A binder that settles on the face of a β-sheet has two chemical tasks: it must cover exposed nonpolar side chains, and it must offer partners to the polar groups that it takes away from water. The site considered here, on a WYL domain-containing protein from Halobacillus, posed both, with mixed polar and hydrophobic strands bordered by helices bearing charged residues. All structures and effects on binding described below came from computer prediction, and none was measured at the bench.

The target sequence was: MSDLMVRAKEEKAKIEIIYMSGQGTLTQRMIRVIAIRDTYILAYCFNRKEVRAFHTENILSAFPITNSRGVGA

The starting design, a helical minibinder of 77 residues, was: GPSDSAEERELLRIVVPVIRRQIRIIKRARRLSRSDVRFIKRQNRRLLRFFERKFPPDDPDVIALKREFRRLMALLQ

Its first helix lay across target residues E16, I18, L26, Q28 and F63, while its second reached from the target's N-terminus past L60 to M20. Each variant was made from, and compared with, the best design up to that point, called the working design.

The first variant, I26R/F39A/L47V, altered binder side chains that had rested against target F63, S2 and L60, respectively. It was a poorer predicted binder and was set aside. No reliable bound arrangement emerged, so its contacts could not be read. Shrinking two hydrophobic residues and giving another a charge plausibly removed too much nonpolar surface.

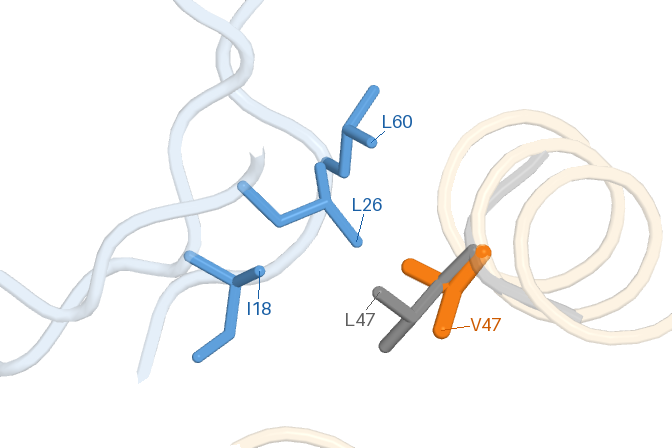
Binder change L47V is shown near target I18, L26 and L60, with the old side chain in gray, the new one in orange and target residues in blue. Throughout, dashed lines are the polar contacts of just the one model drawn; a bond that most other predictions lack is treated as absent in the text.

In V15W/R42E, the binder's valine had been in contact with target I18, and its arginine had formed a salt bridge with target E57. The pair was predicted to weaken binding, and the binder's placement became uncertain. Tryptophan may have been too bulky for the valine's space, or glutamate may have been repelled by E57.

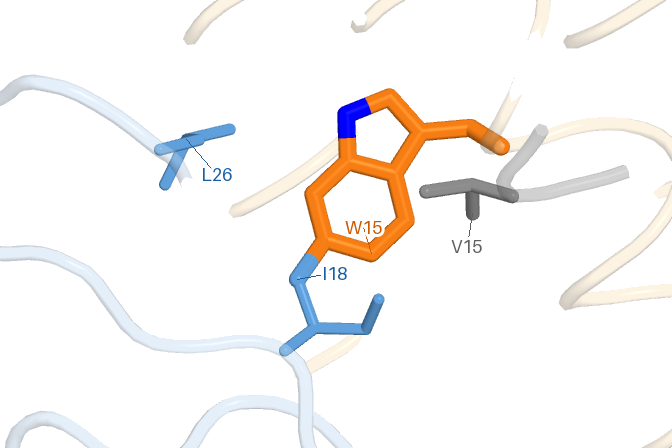
Binder change V15W is shown beside target I18 and L26.

Q22L/D36E/F50Q involved both contact helices. Binder Q22 had hydrogen-bonded to target S61 and lain against F63. Binder D36 had bonded to the backbone of target D3 and L4 and paired with R7, while binder F50 had covered target M20 and L26. Predicted binding was reduced, with no well-defined complex. Each change offered a possible cause: leucine cannot hydrogen-bond through its side chain, glutamate moves the carboxylate outward, and glutamine is a polar cover for a nonpolar patch.

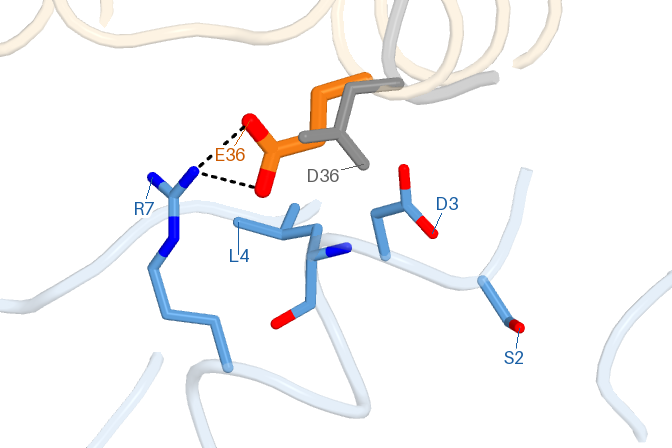
Binder change D36E is shown with target S2, D3, L4 and R7.

Q22E/L47F replaced the binder glutamine beside target S61 and F63 and the leucine on target L60. This variant was expected to reduce affinity, and the starting sequence remained the working design. Its position on the target was unresolved, so a poorly accommodated charge and a crowding ring were only conjectures.

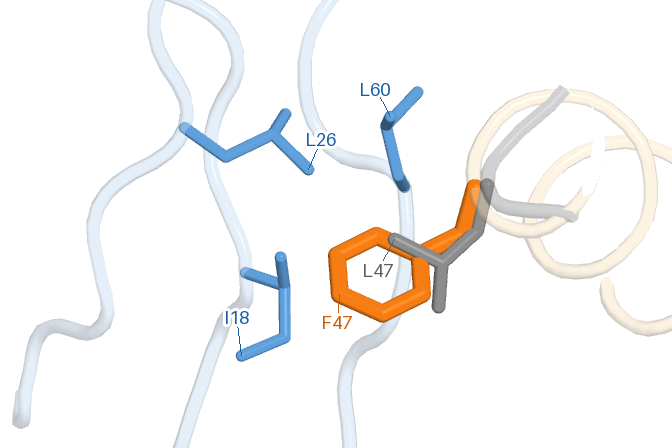
Binder change L47F is shown near target I18, L26 and L60, with the variant superimposed on the earlier design's pose.

In L11E/Q22H/F39W, the outgoing leucine had touched target L26, the glutamine S61 and F63, and the phenylalanine S2. Predicted binding was improved, and this became the working design. Binder E11 lay along target T25 and L26 and hydrogen-bonded to the L26 backbone. Binder H22 bonded to both target E16 and S61 while contacting A62 and F63, and binder W39 reached target I59 and A62. Elsewhere, binder V18 and R21 settled against target E16 and the backbone of binder R31 bonded to target R7, although binder I14 drew away from target Q28. The added hydrogen bonds and the indole's nonpolar partners probably helped, but their shares could not be separated.

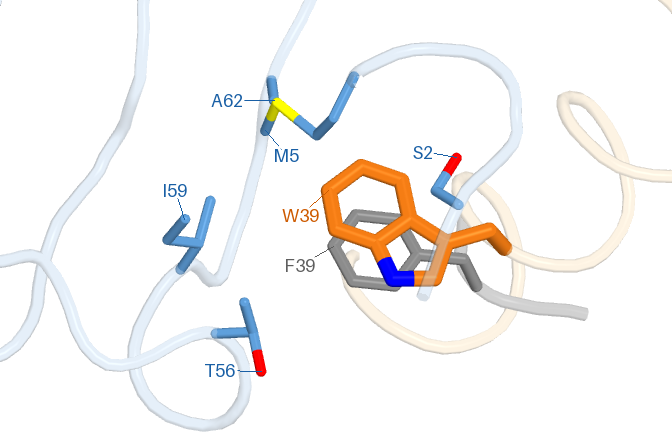
Binder change F39W is shown among target S2, M5, T56, I59 and A62.

I26A/D36A/Q43N shortened the binder side chains that met target F63, the D3–L4 segment and L60, respectively. Predicted binding was weaker. Binder A26 and N43 kept their partners, and A36 still touched target L4 and bonded to D3 through its own backbone. The carboxylate's bond to the L4 backbone was gone, however, and binder H22 lost its hold on target S61 and A62. New contacts from binder W39 to target L4 and binder L76 to target F63 apparently did not compensate.

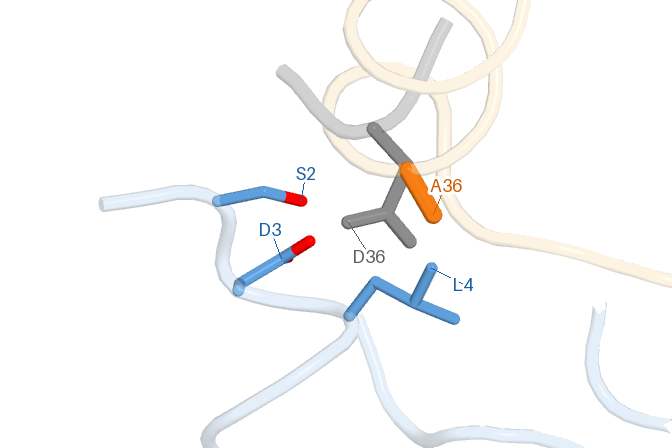
Binder change D36A is shown next to target S2, D3 and L4.

S35P/Q43R/R46P fell entirely in the binder's second helix. The serine had hydrogen-bonded to target D3, the glutamine and arginine had both leaned on target L60, and the arginine had also bonded to the backbone of target E57. The changes were predicted to weaken binding greatly, and no dependable complex was obtained. Proline lacks the amide hydrogen that a helix uses, so a proline well inside it at position 46 was a reasonable suspect, though it was not tested alone.

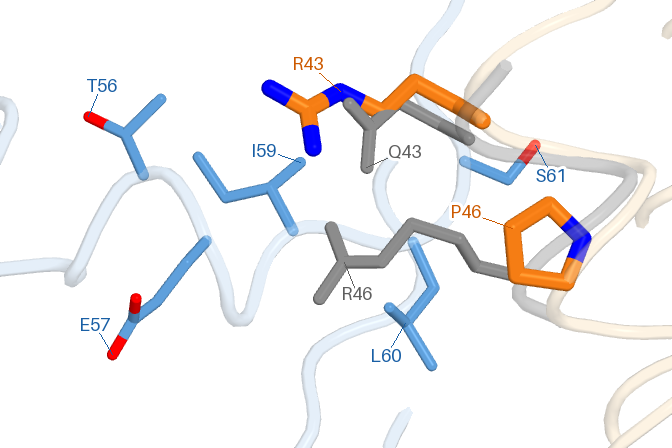
Binder changes Q43R and R46P are shown with target T56, E57, I59, L60 and S61.

In E11D/I25L/D36L, binder E11 and D36 had been bonded to the target backbone at L26 and L4, and binder I25 had touched target I65. The result was a much poorer predicted binder that could not be placed with confidence. Hydrogen bonds to a backbone demand close geometry, and the shorter aspartate may have fallen out of reach, while leucine offered no side-chain acceptor at all.

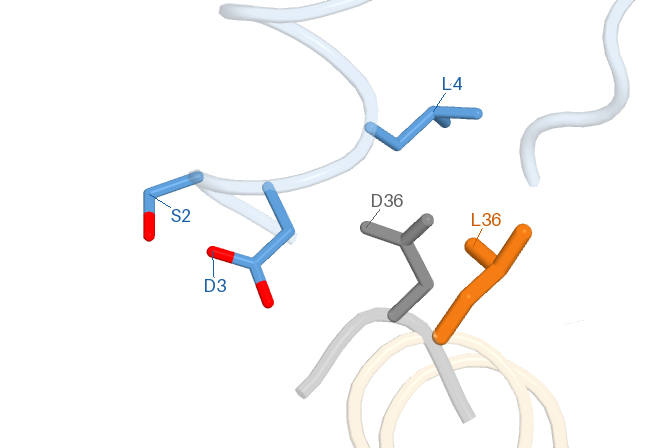
Binder change D36L is shown beside target S2, D3 and L4.

I14M/N44H changed two marginal binder residues, an isoleucine that only grazed target Q28 and an asparagine that just reached target L60 and S61. The pair was expected to enhance affinity substantially and was carried forward. Binder M14 spread over target I18, L26, T27 and Q28, and binder H44 met target S61 and hydrogen-bonded to it. A long, flexible methionine could presumably follow the sheet where branched isoleucine could not, although this comparison left open which change mattered more.

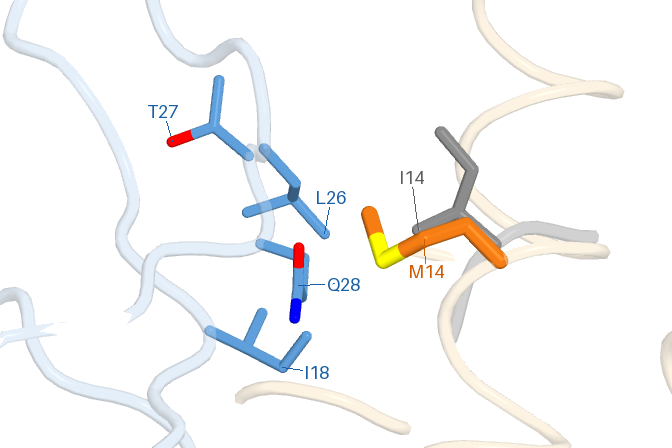
Binder change I14M is shown with target I18, L26, T27 and Q28.

V16I/A29D concerned a first-helix position and a loop position of the binder, neither in sustained contact with the target. Predicted binding was stronger, and both changes entered the working design. The new residues made no consistent contact either, so the contacts did not explain the gain.

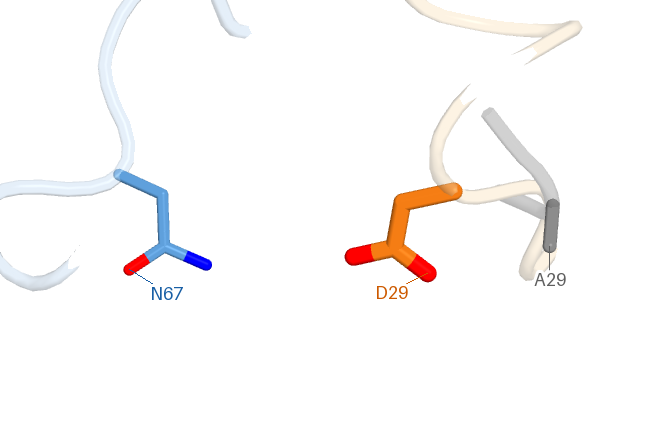
Binder change A29D is shown with target N67.

In E7L/R42Y/F51M, binder E7 had brushed target T25, binder R42 had paired with target E57, and binder F51 had rested on target L26. Predicted binding was reduced. The methionine still reached L26, but the leucine and tyrosine found no lasting partners. Binder M14 lost target I18, binder R31 its salt bridge to target E11, and binder S33 its bond to target D3. These losses, with that of the E57 salt bridge, probably outweighed fresh contacts of binder I25 with target F63 and binder W39 with target S2.

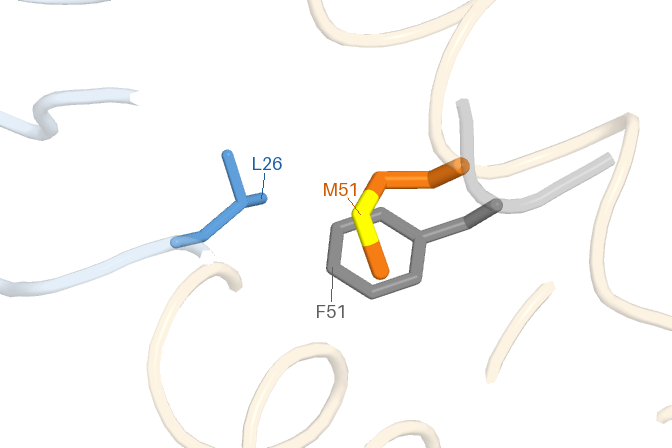
Binder change F51M is shown beside target L26.

D61E/A64Q lay in the binder's third helix, where neither original residue engaged the target. Predicted binding was essentially unchanged, and the working design was kept. The replacements also stayed clear of the interface, which probably accounted for their lack of effect.

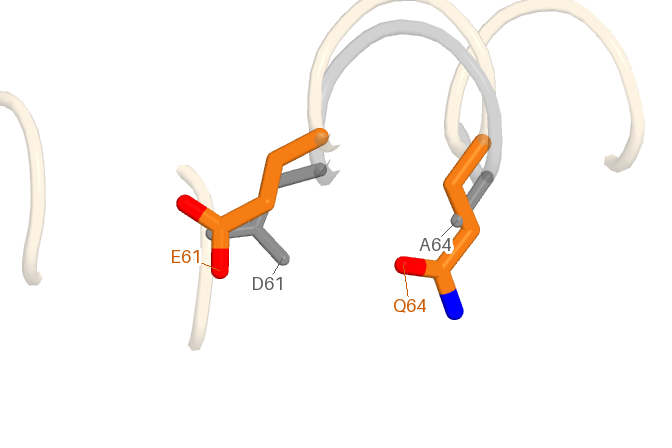
Binder changes D61E and A64Q are shown, with no target residue near enough to be drawn.

H44N/K54R exchanged the binder histidine bonded to target S61 and a lysine that skimmed target G24. Predicted binding stayed about level, and the variant was not adopted. Binder N44 also bonded to target S61 and made a backbone-to-backbone hydrogen bond with L60, while binder R54 had no regular partner. Histidine thus seemed dispensable, which suggested that M14 had supplied most of the earlier gain from I14M/N44H.

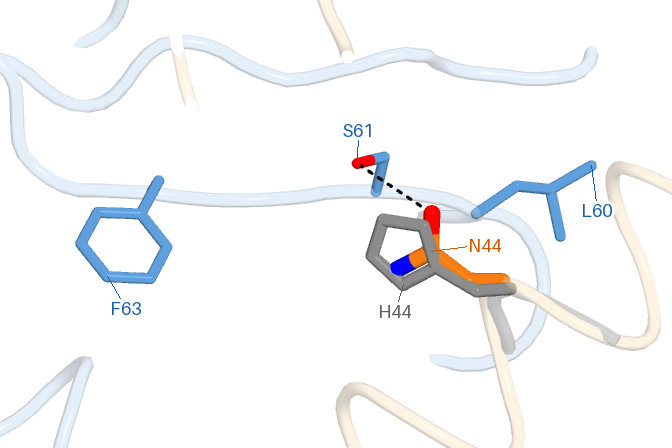
Binder change H44N is shown near target L60, S61 and F63.

In I19V/I25G/H44N, binder I19 had made no persistent contact, I25 had touched target I65, and H44 had bonded to target S61. The combination was predicted to strengthen binding and became the working design. Binder V19 remained off the interface, G25 lightly touched target F63, and N44 only skirted target L60 and S61. Binder H22 now pressed against target E16 and bonded to its backbone, whereas binder L32 and I40 left target F63 and binder R46 lost a salt bridge to target E57. Smaller side chains may have let the first helix settle differently, but no single change could be credited.

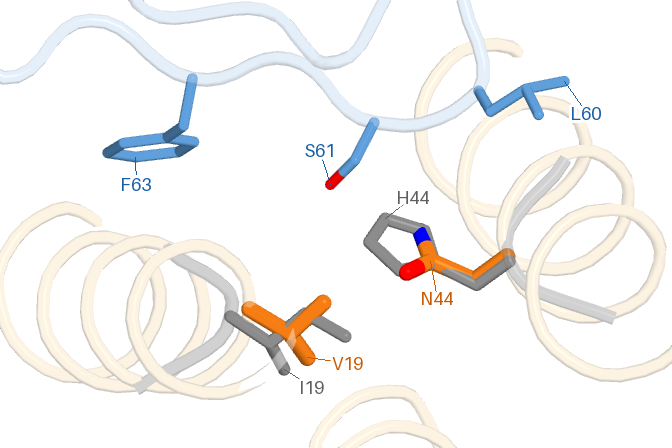
Binder changes H44N and I19V are shown with target L60, S61 and F63.

L47H/F51L altered the binder residues seated on target L60 and L26, respectively. Predicted binding was much weaker. Binder H47 contacted target M20 and L60, but L51 no longer held on to the target. Binder M14 lost target I18 and binder H22 lost its closer engagement of target E16, although binder R46 regained its salt bridge. A polar ring among nonpolar neighbors, together with a shorter reach toward L26, likely unsettled the hydrophobic cluster.

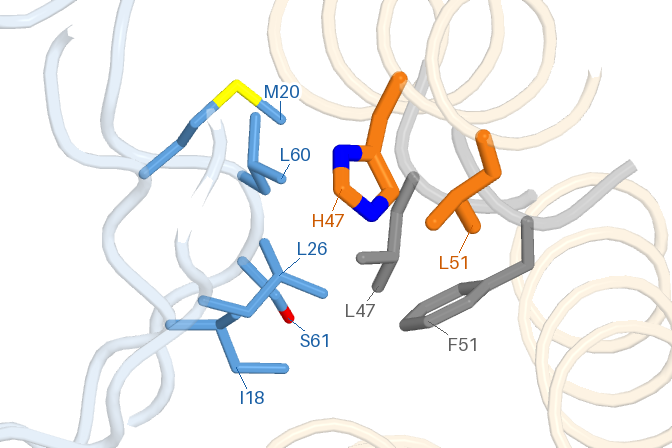
Binder changes L47H and F51L are shown among target I18, M20, L26, L60 and S61.

In E7K/E11Y/L47F, binder E7 had lacked a stable contact, binder E11 had bonded to the backbone of target L26, and binder L47 had lain on target L60. The variant was expected to reduce affinity sharply and was discarded. Binder K7 found no partner, Y11 touched target T25 and L26 without the hydrogen bond, and F47 reached target I18 as well as L60. Binder M14 again lost I18, and binder H22 again loosened at target E16. The phenyl ring may have displaced the methionine, but the missing backbone bond could also have contributed.

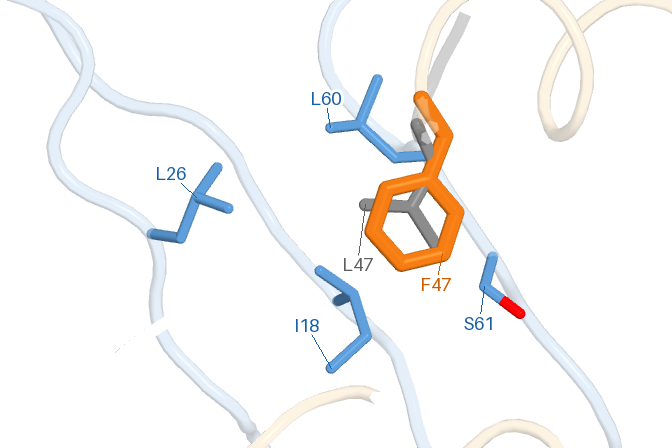
Binder change L47F is shown with target I18, L26, L60 and S61.

The best design overall was therefore the one produced by I19V/I25G/H44N. It differed from the start by L11E/I14M/V16I/I19V/Q22H/I25G/A29D/F39W, position 44 having returned to asparagine. It was a far better predicted binder than the starting design, with a confidently modelled interface.

Its sequence was: GPSDSAEEREELRMVIPVVRRHIRGIKRDRRLSRSDVRWIKRQNRRLLRFFERKFPPDDPDVIALKREFRRLMALLQ

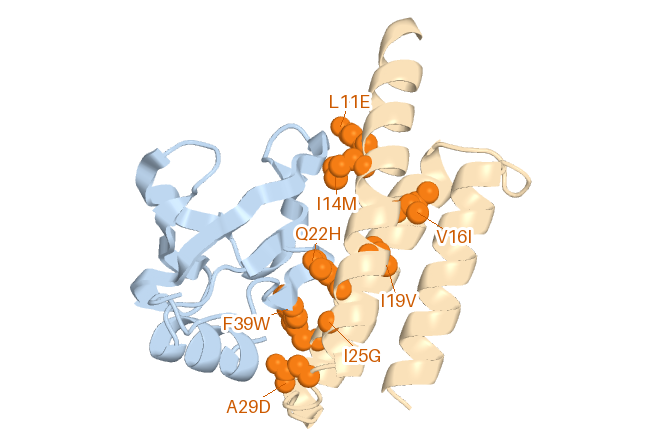
The whole final complex is shown with the target in pale blue, the binder in pale orange and the side chains that differ from the start as orange spheres.

For this target, the predictions favored a well-fitted nonpolar cover over the sheet. Binder M14, V15 and V18 shared target I18, aromatic F50 and F51 covered target L26, and L47 sat on target L60. A flexible hydrophobic chain suited binder position 14, a large aromatic at 39 reached target I59 and A62, and isoleucine at 26 met target F63.

Around that cover, the predictions favored polar groups able to reach the target backbone: glutamate at binder position 11 for target L26, histidine at 22 for target E16 and the nearby S61 side chain, aspartate at 36 for the target's N-terminus, and Q43 and R46 for the stretch around target E57. Binder R21 and R31 supplied positive charges opposite target E16 and E11. Disfavored variants included those with proline in the second helix, a bulky residue at 15, or a replacement for binder D36, R42, Q43, L47, F50 or F51. Because these changes always came in groups, the preferences were firmer for the combinations than for any single position.